# Reading a nanobody's interface with a bacterial toxin

Our target is a bacterial toxin, possibly a single domain of it: MKPFHWNPTKNQQLITQRGLSFDEIVQAIAQGQLLDVIEHPNTEQYSHQKIFIVKIKDYVYLVPFVENESEIFLKTIIPSRKMKKKYLGG

We start from this nanobody: QVQLVESGGGSVQAGGSLRLSCAASGKLSSIYLLGWFRQAPGKEREGVAALDTLGGNTYYADSVKGRFTVSLDNAKNTVYLQMNSLKPEDTALYYCAAGPYSPIKRFSSERYAYWGQGTQVTVSA

Structure prediction before any mutation:
Amino acid sequence: MKPFHWNPTKNQQLITQRGLSFDEIVQAIAQGQLLDVIEHPNTEQYSHQKIFIVKIKDYVYLVPFVENESEIFLKTIIPSRKMKKKYLGG
Amino acid sequence: QVQLVESGGGSVQAGGSLRLSCAASGKLSSIYLLGWFRQAPGKEREGVAALDTLGGNTYYADSVKGRFTVSLDNAKNTVYLQMNSLKPEDTALYYCAAGPYSPIKRFSSERYAYWGQGTQVTVSA
Repeated sequence: MKPFHWNPTKNQQLITQRGLSFDEIVQAIAQGQLLDVIEHPNTEQYSHQKIFIVKIKDYVYLVPFVENESEIFLKTIIPSRKMKKKYLGG
Repeated sequence: QVQLVESGGGSVQAGGSLRLSCAASGKLSSIYLLGWFRQAPGKEREGVAALDTLGGNTYYADSVKGRFTVSLDNAKNTVYLQMNSLKPEDTALYYCAAGPYSPIKRFSSERYAYWGQGTQVTVSA
């Protein structure tokens, strides 16, 4: 498995603002809570970015990332009511 | 372009073990699902094991659970299928396959973009 990395300052902001960290995303993926991997919908501005669709508890999060041969770099964590409805039904 | 090369097939008596290897090369950065399939003569190809490369989760067909183990060596880009307690009904041509992430139908062959040539496993009674 490729290692996951992220900006430590961004991780702290996510912890402070939402009580959620990239560490928790990685744990959820390892526990089989990865629902999908999709291309970034804004391909012109964010080409080569993909998005993990991750379930944590009863909610769904979008985690944009970039990937090279050596690593996966997580960009941010976005809660999504739309994706919760799409993947969990409601 | 991804190339997959299986090895490790052969003949063994029932109750024996074999380990299949699948060496992967080429452009691997968007390969998130690795699978093992098999096809016996006159039968449809069926999935037996799968591994996601993101979380390391493994999945098995009911007919092989507890007997087969799929694993990945990232340093060698090699997928293994450890087959224990082999039965005559495990006799088949075994294929390694690779593809994008698919949370549904991990054992559907159409979800996999790349395939190896196959390696024969023969289990005699």

All the structures and binding effects we discuss are computed predictions, not measurements. Residues are numbered sequentially along each chain, not by an antibody scheme.

How does the nanobody sit? In CDR1, S30 hydrogen-bonds to the target's K50, and Y32 to its K50 and E67. In CDR2, L54 rests against the target's L34 and F52, while N57 hydrogen-bonds to the backbone of target I29. Framework residue N74 lies against target M1 and bonds to its backbone. From CDR3, Y101 covers the target's L34, D36 and V37 and hydrogen-bonds to the L34 backbone.

Mutations always refer to the nanobody, and each mutant is compared with its parent, the best design so far.

## Y101G and S108R

Is Y101G with S108R beneficial, detrimental or neutral? Neutral, in the prediction, so the parent stays. Glycine gives up the tyrosine's hydrogen bond and only grazes target D36 and V37, while position 108 has no lasting contact before or after. Binder N74 leaves target M1, but binder P103 settles against target L34, and the backbone of binder S29 bonds to target K2. These gains may offset the losses.

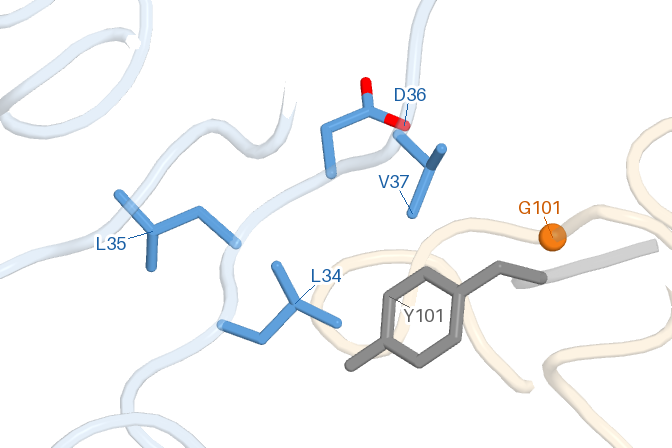
Y101G beside target L34, L35, D36 and V37, with the old side chain gray, the new one orange and the target's residues blue. These views use one predicted model apiece and draw its polar contacts as dashes; the text counts only contacts that most of the models share.

## N57R and Y101Q

Do N57R and Y101Q raise binding? They don't; they lower predicted binding. The mutant cannot be placed reliably on the target, so its contacts are unknown. We can only note that both replaced residues hydrogen-bonded to the target's backbone, at I29 and L34, and that a long arginine and a flexible glutamine may not reproduce that geometry.

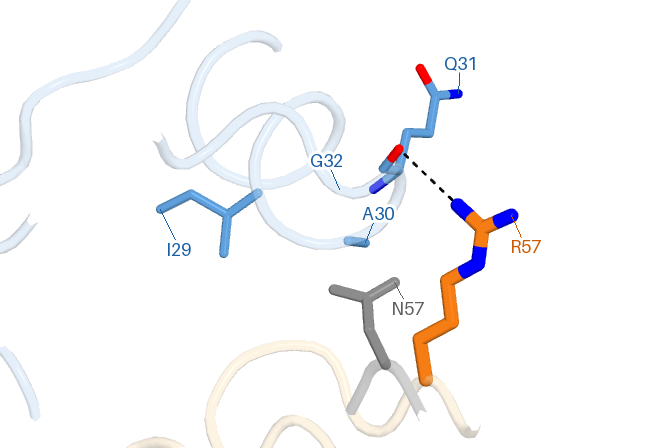
N57R near target I29, A30, Q31 and G32.

## L54P and Y101V

Is the mutant with L54P and Y101V a better binder than its parent? No, it is predicted to be poorer, and how it docks is uncertain. Both original side chains lean on target L34, and both replacements are shorter. Proline also constrains the CDR2 backbone. Either mutation could be responsible.

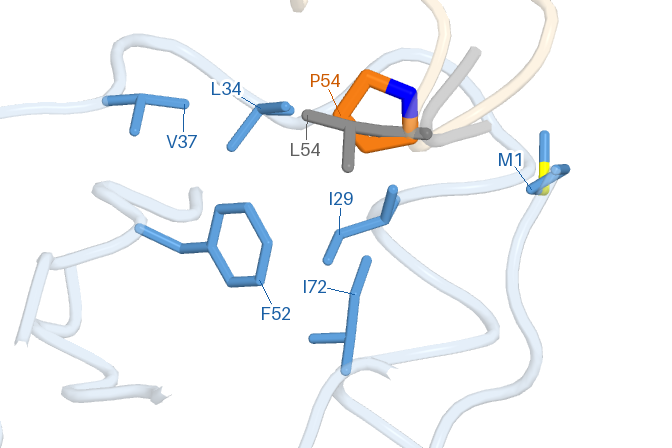
L54P with target I29, L34, V37 and F52.

## G55V

Which label suits G55V: helpful, harmful or neutral? Harmful, by the calculation. The CDR2 glycine brushes target M1, I29 and A30, a nonpolar neighborhood that might seem to invite valine. Yet no dependable complex emerges, so contacts cannot explain the result.

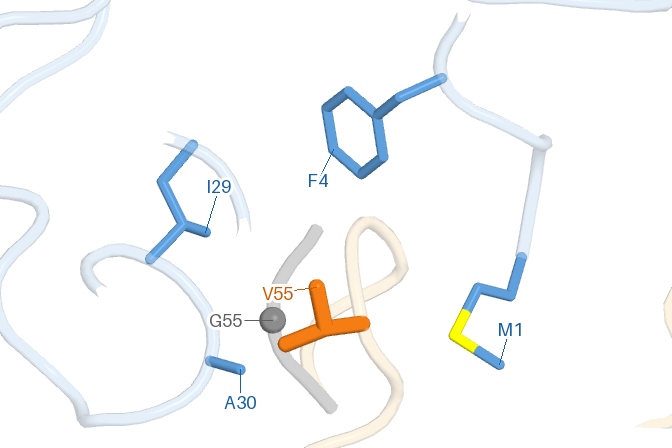
G55V among target M1, F4, I29 and A30.

## S30K and T53E

Will S30K and T53E strengthen binding? They won't; predicted binding falls sharply, and the mutant has no trustworthy placement. Binder S30 hydrogen-bonded to target K50, so lysine there would bring like charges together. T53, which only skimmed target M1, also acquires a charge. Repulsion is a plausible cause, though we cannot separate the mutations.

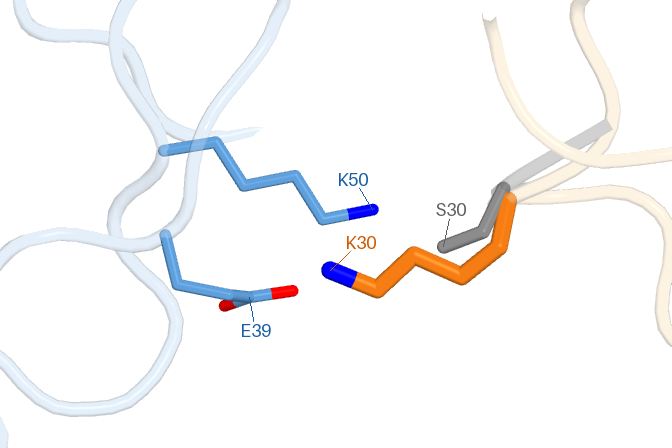
S30K near target E39 and K50, with the mutant laid onto the parent's pose.

## G55V and P103L

Does G55V with P103L outdo the parent? Yes, it is the better predicted binder and becomes the new parent. Valine now presses against target I29 and A30. In CDR3, proline hardly reached target L35, whereas leucine packs against it and forms a backbone-to-backbone hydrogen bond. Binder Y101 also gains L35, although binder L54 and N74 lose their packing with target L34 and M1, respectively.

Since G55V alone was harmful, P103L makes the difference between those two mutants. Leucine has the backbone NH that proline lacks, and may anchor CDR3 along the target's strand.

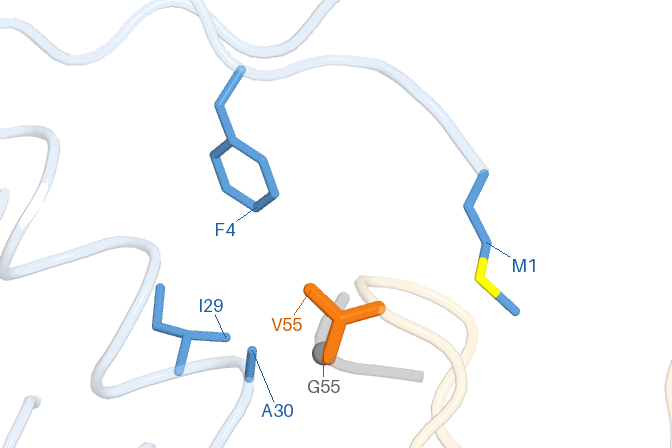
G55V with target M1, F4, I29 and A30.

## S29N and Y101F

Are S29N and Y101F a gain, a loss or neither? A predicted gain, and both are carried forward. Phenylalanine keeps the tyrosine's packing across target L34, L35, D36 and V37 but drops the hydrogen bond to L34, so that bond appears dispensable. In CDR1, serine had no steady partner, and asparagine just reaches target K2. The contacts do not tell us which mutation helps.

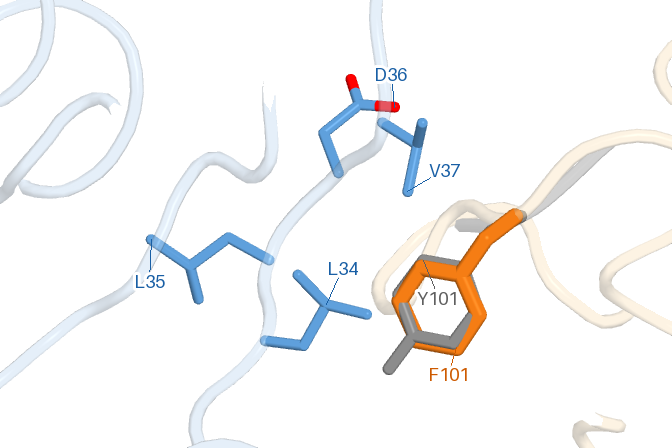
Y101F over target L34, L35, D36 and V37.

## L54Y and F101N

Do L54Y and F101N improve binding? They don't; computed binding drops a long way, with no reliable docking to inspect. Tyrosine may crowd the place where leucine met target F52, while small, polar asparagine would cover little of target L34 through V37.

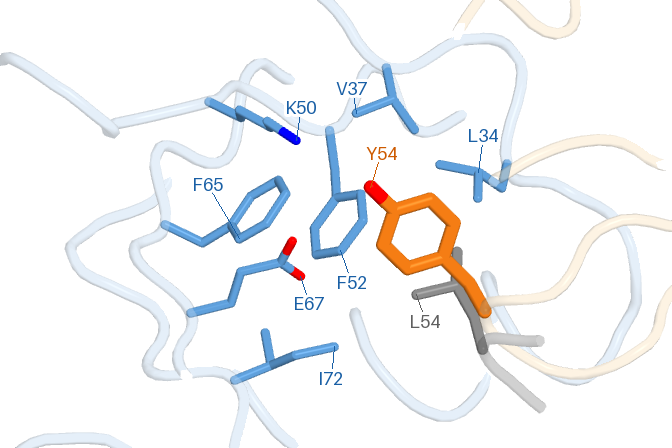
L54Y with target L34, V37, K50, F52, F65 and E67.

## L54I

Is the L54I version a better binder than its parent? Yes, the prediction favors it, and isoleucine is kept. Both isomers lie against target F52. The visible change is elsewhere: binder Y32 regains a hydrogen bond to target K50 that had lapsed along the way. Branching closer to the backbone may seat the neighboring loops slightly differently.

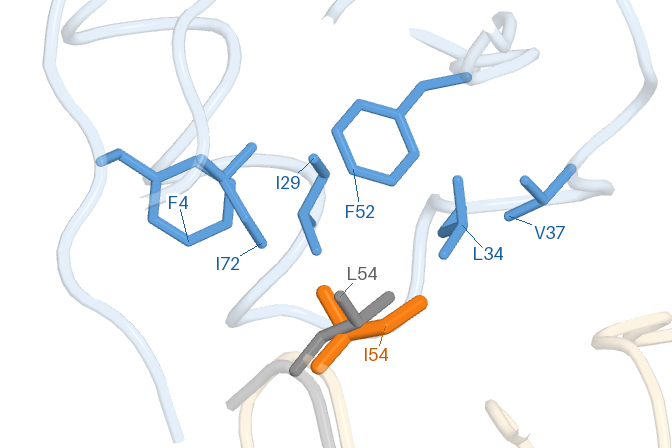
L54I with target F4, I29, L34, V37 and F52.

## I54L and R111N

Shall we call I54L with R111N beneficial, detrimental or neutral? Detrimental, as modelled. Leucine still meets target F52, but the bond from binder Y32 to target K50 disappears again. In the parent, CDR3's R111 forms a salt bridge with target D36, and short, uncharged asparagine finds no lasting partner. That loss probably matters, but undoing L54I could account for the decline by itself.

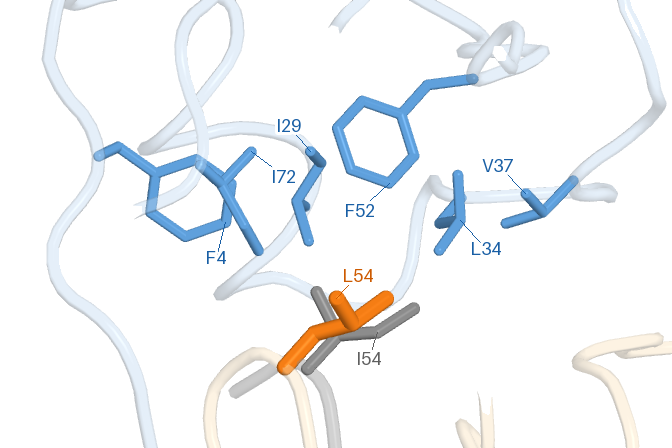
I54L with target F4, I29, L34, V37 and F52.

## N29W and D52G

Does combining N29W and D52G raise binding? It doesn't; the prediction is much weaker. Where asparagine grazed target K50, tryptophan spreads over target E67, N68 and E69, and its backbone bonds to K2. Position 52 has no steady target contact either way, yet CDR2 rearranges: I54 picks up target F4, V55 trades F4 for M1, and N57 loses its bond to I29. Perhaps D52 supports the loop's shape, or the tryptophan shifts the whole binder.

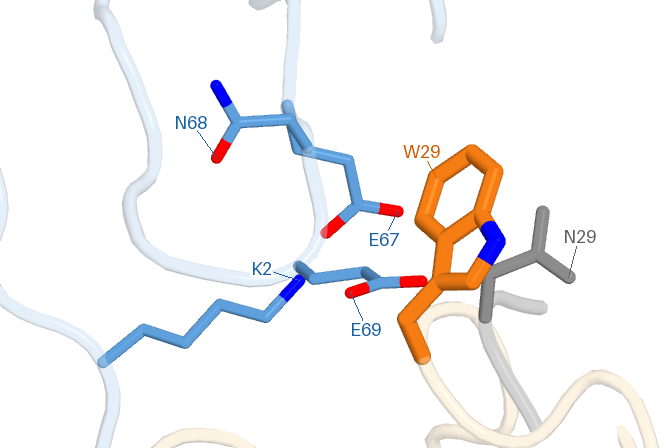
N29W beside target K2, E67, N68 and E69.

## V55W

Would V55W make a better binder? No, a poorer one is predicted. Valine in this parent sits against target F4 and I29. Tryptophan reaches M1, F4, V26 and A30, and binder I54 gains target L34, but position 55 no longer packs against I29. A broader footprint evidently need not mean a better fit.

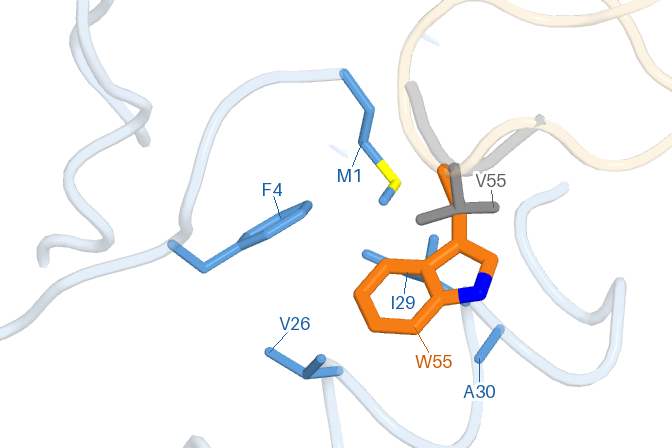
V55W among target M1, F4, V26, I29 and A30.

## F101H

Is F101H favorable, unfavorable or neutral? Strongly unfavorable, according to the calculation. Histidine holds on to target L34 and V37 but loses the packing with L35 and D36. With just one mutation, we can assign the effect: a smaller, more polar ring seems a poor substitute on this largely nonpolar stretch.

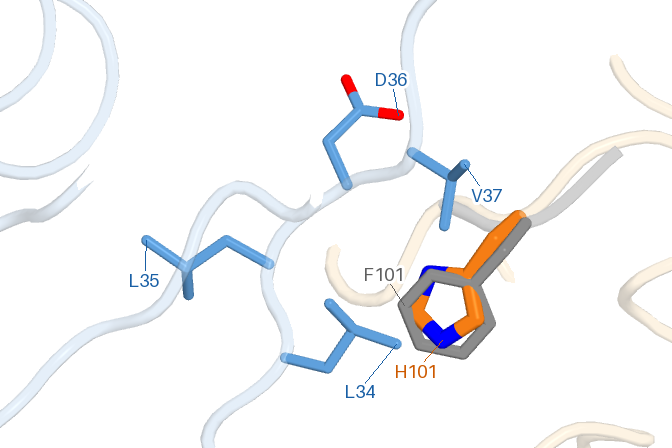
F101H over target L34, L35, D36 and V37.

## L51E and L103I

Do L51E and L103I tighten binding? They don't; they weaken it in the model. Isoleucine preserves both the packing and the backbone bond with target L35, and the backbone of binder N29 gains a bond to target K50. Position 51, in CDR2, has no steady target contact in either form. The contacts leave the decline unexplained, though a charge replacing leucine might unsettle the nanobody itself.

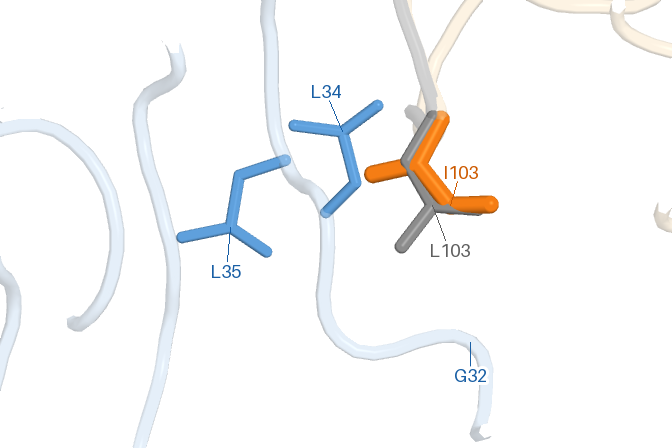
L103I beside target G32, L34 and L35.

## G56K and F101L

Is the mutant carrying G56K and F101L the stronger binder? No, it is expected to be far weaker, and its position on the target is unresolved. Leucine stays nonpolar but lacks the flat ring that spanned target L34 through V37. Lysine adds bulk and charge to CDR2 where glycine lightly brushed target M1. Either could do the damage.

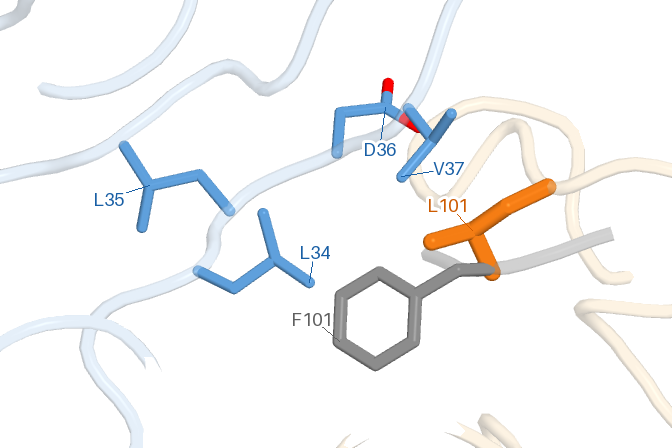
F101L over target L34, L35, D36 and V37.

## Y32R and N57D

Are Y32R and N57D helpful, harmful or neutral? Very harmful to predicted binding, with no credible arrangement of the complex. Binder Y32 lay against target V37 and K50 and hydrogen-bonded to K50 and E67. Arginine might suit E67 but could repel K50. Aspartate, meanwhile, lacks the amide with which asparagine can donate a hydrogen bond to the backbone of target I29.

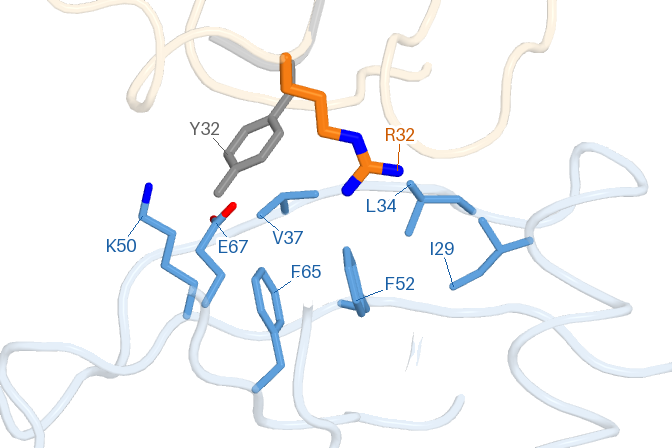
Y32R near target V37, K50, F52 and E67, with the mutant laid onto the parent's pose.

## D52H and R111Y

Can D52H and R111Y raise binding? They can't; modelled binding falls steeply, and the docking is again uncertain. Tyrosine cannot replace the arginine's salt bridge with target D36. Binder D52 had no steady target contact, but both mutants that replace it fare badly, hinting at a structural role that neither isolates.

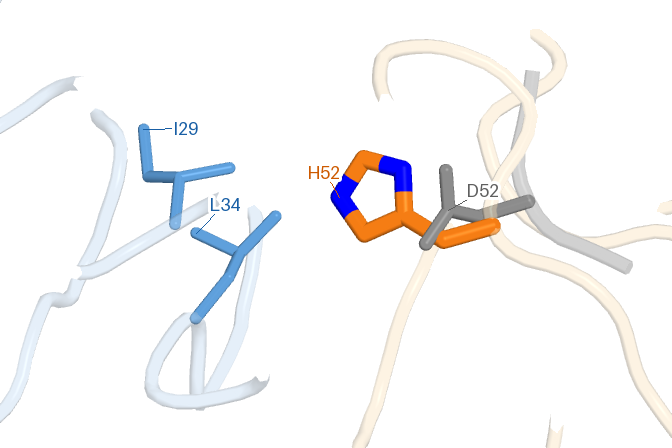
D52H near target I29 and L34.

## What this target asks of a binder

The best design is the parent established by L54I, which carries S29N, L54I, G55V, Y101F and P103L. It is predicted to bind far better than the start, with a confidently modelled interface.

Its sequence is: QVQLVESGGGSVQAGGSLRLSCAASGKLNSIYLLGWFRQAPGKEREGVAALDTIVGNTYYADSVKGRFTVSLDNAKNTVYLQMNSLKPEDTALYYCAAGPFSLIKRFSSERYAYWGQGTQVTVSA

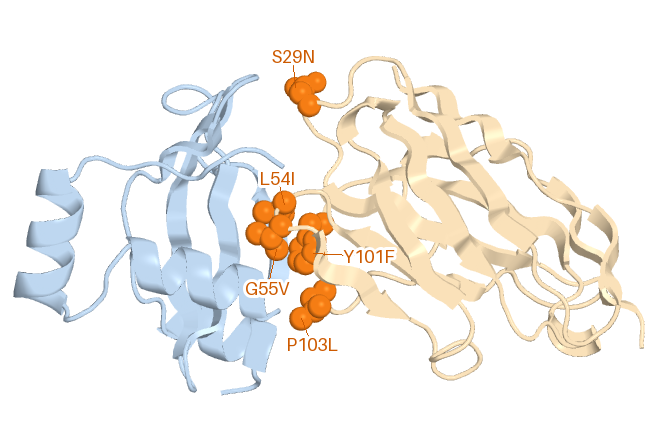
The final complex, with the target pale blue, the binder pale orange and side chains that differ from the start shown as orange spheres.

Along the target's L34 to V37 stretch, the predictions favor phenylalanine at binder position 101, leucine at 103 with its backbone bonded to L35, and arginine at 111 opposite D36. In CDR2 they favor compact, branched, nonpolar side chains: isoleucine at 54 against target F52, and valine at 55 against target F4 and I29, although valine appears in an improved design only alongside L103. The polar contacts to preserve are binder S30 with target K50, binder Y32 with target K50 and E67, and binder N57 with the backbone of target I29.

The predictions argue most directly against tryptophan at 55 and histidine at 101. Paired mutations also suggest avoiding positive charges near target K50, replacing binder D52, or giving up the salt bridge. Throughout, they favor side chains that fit their place over ones that simply touch more of the target.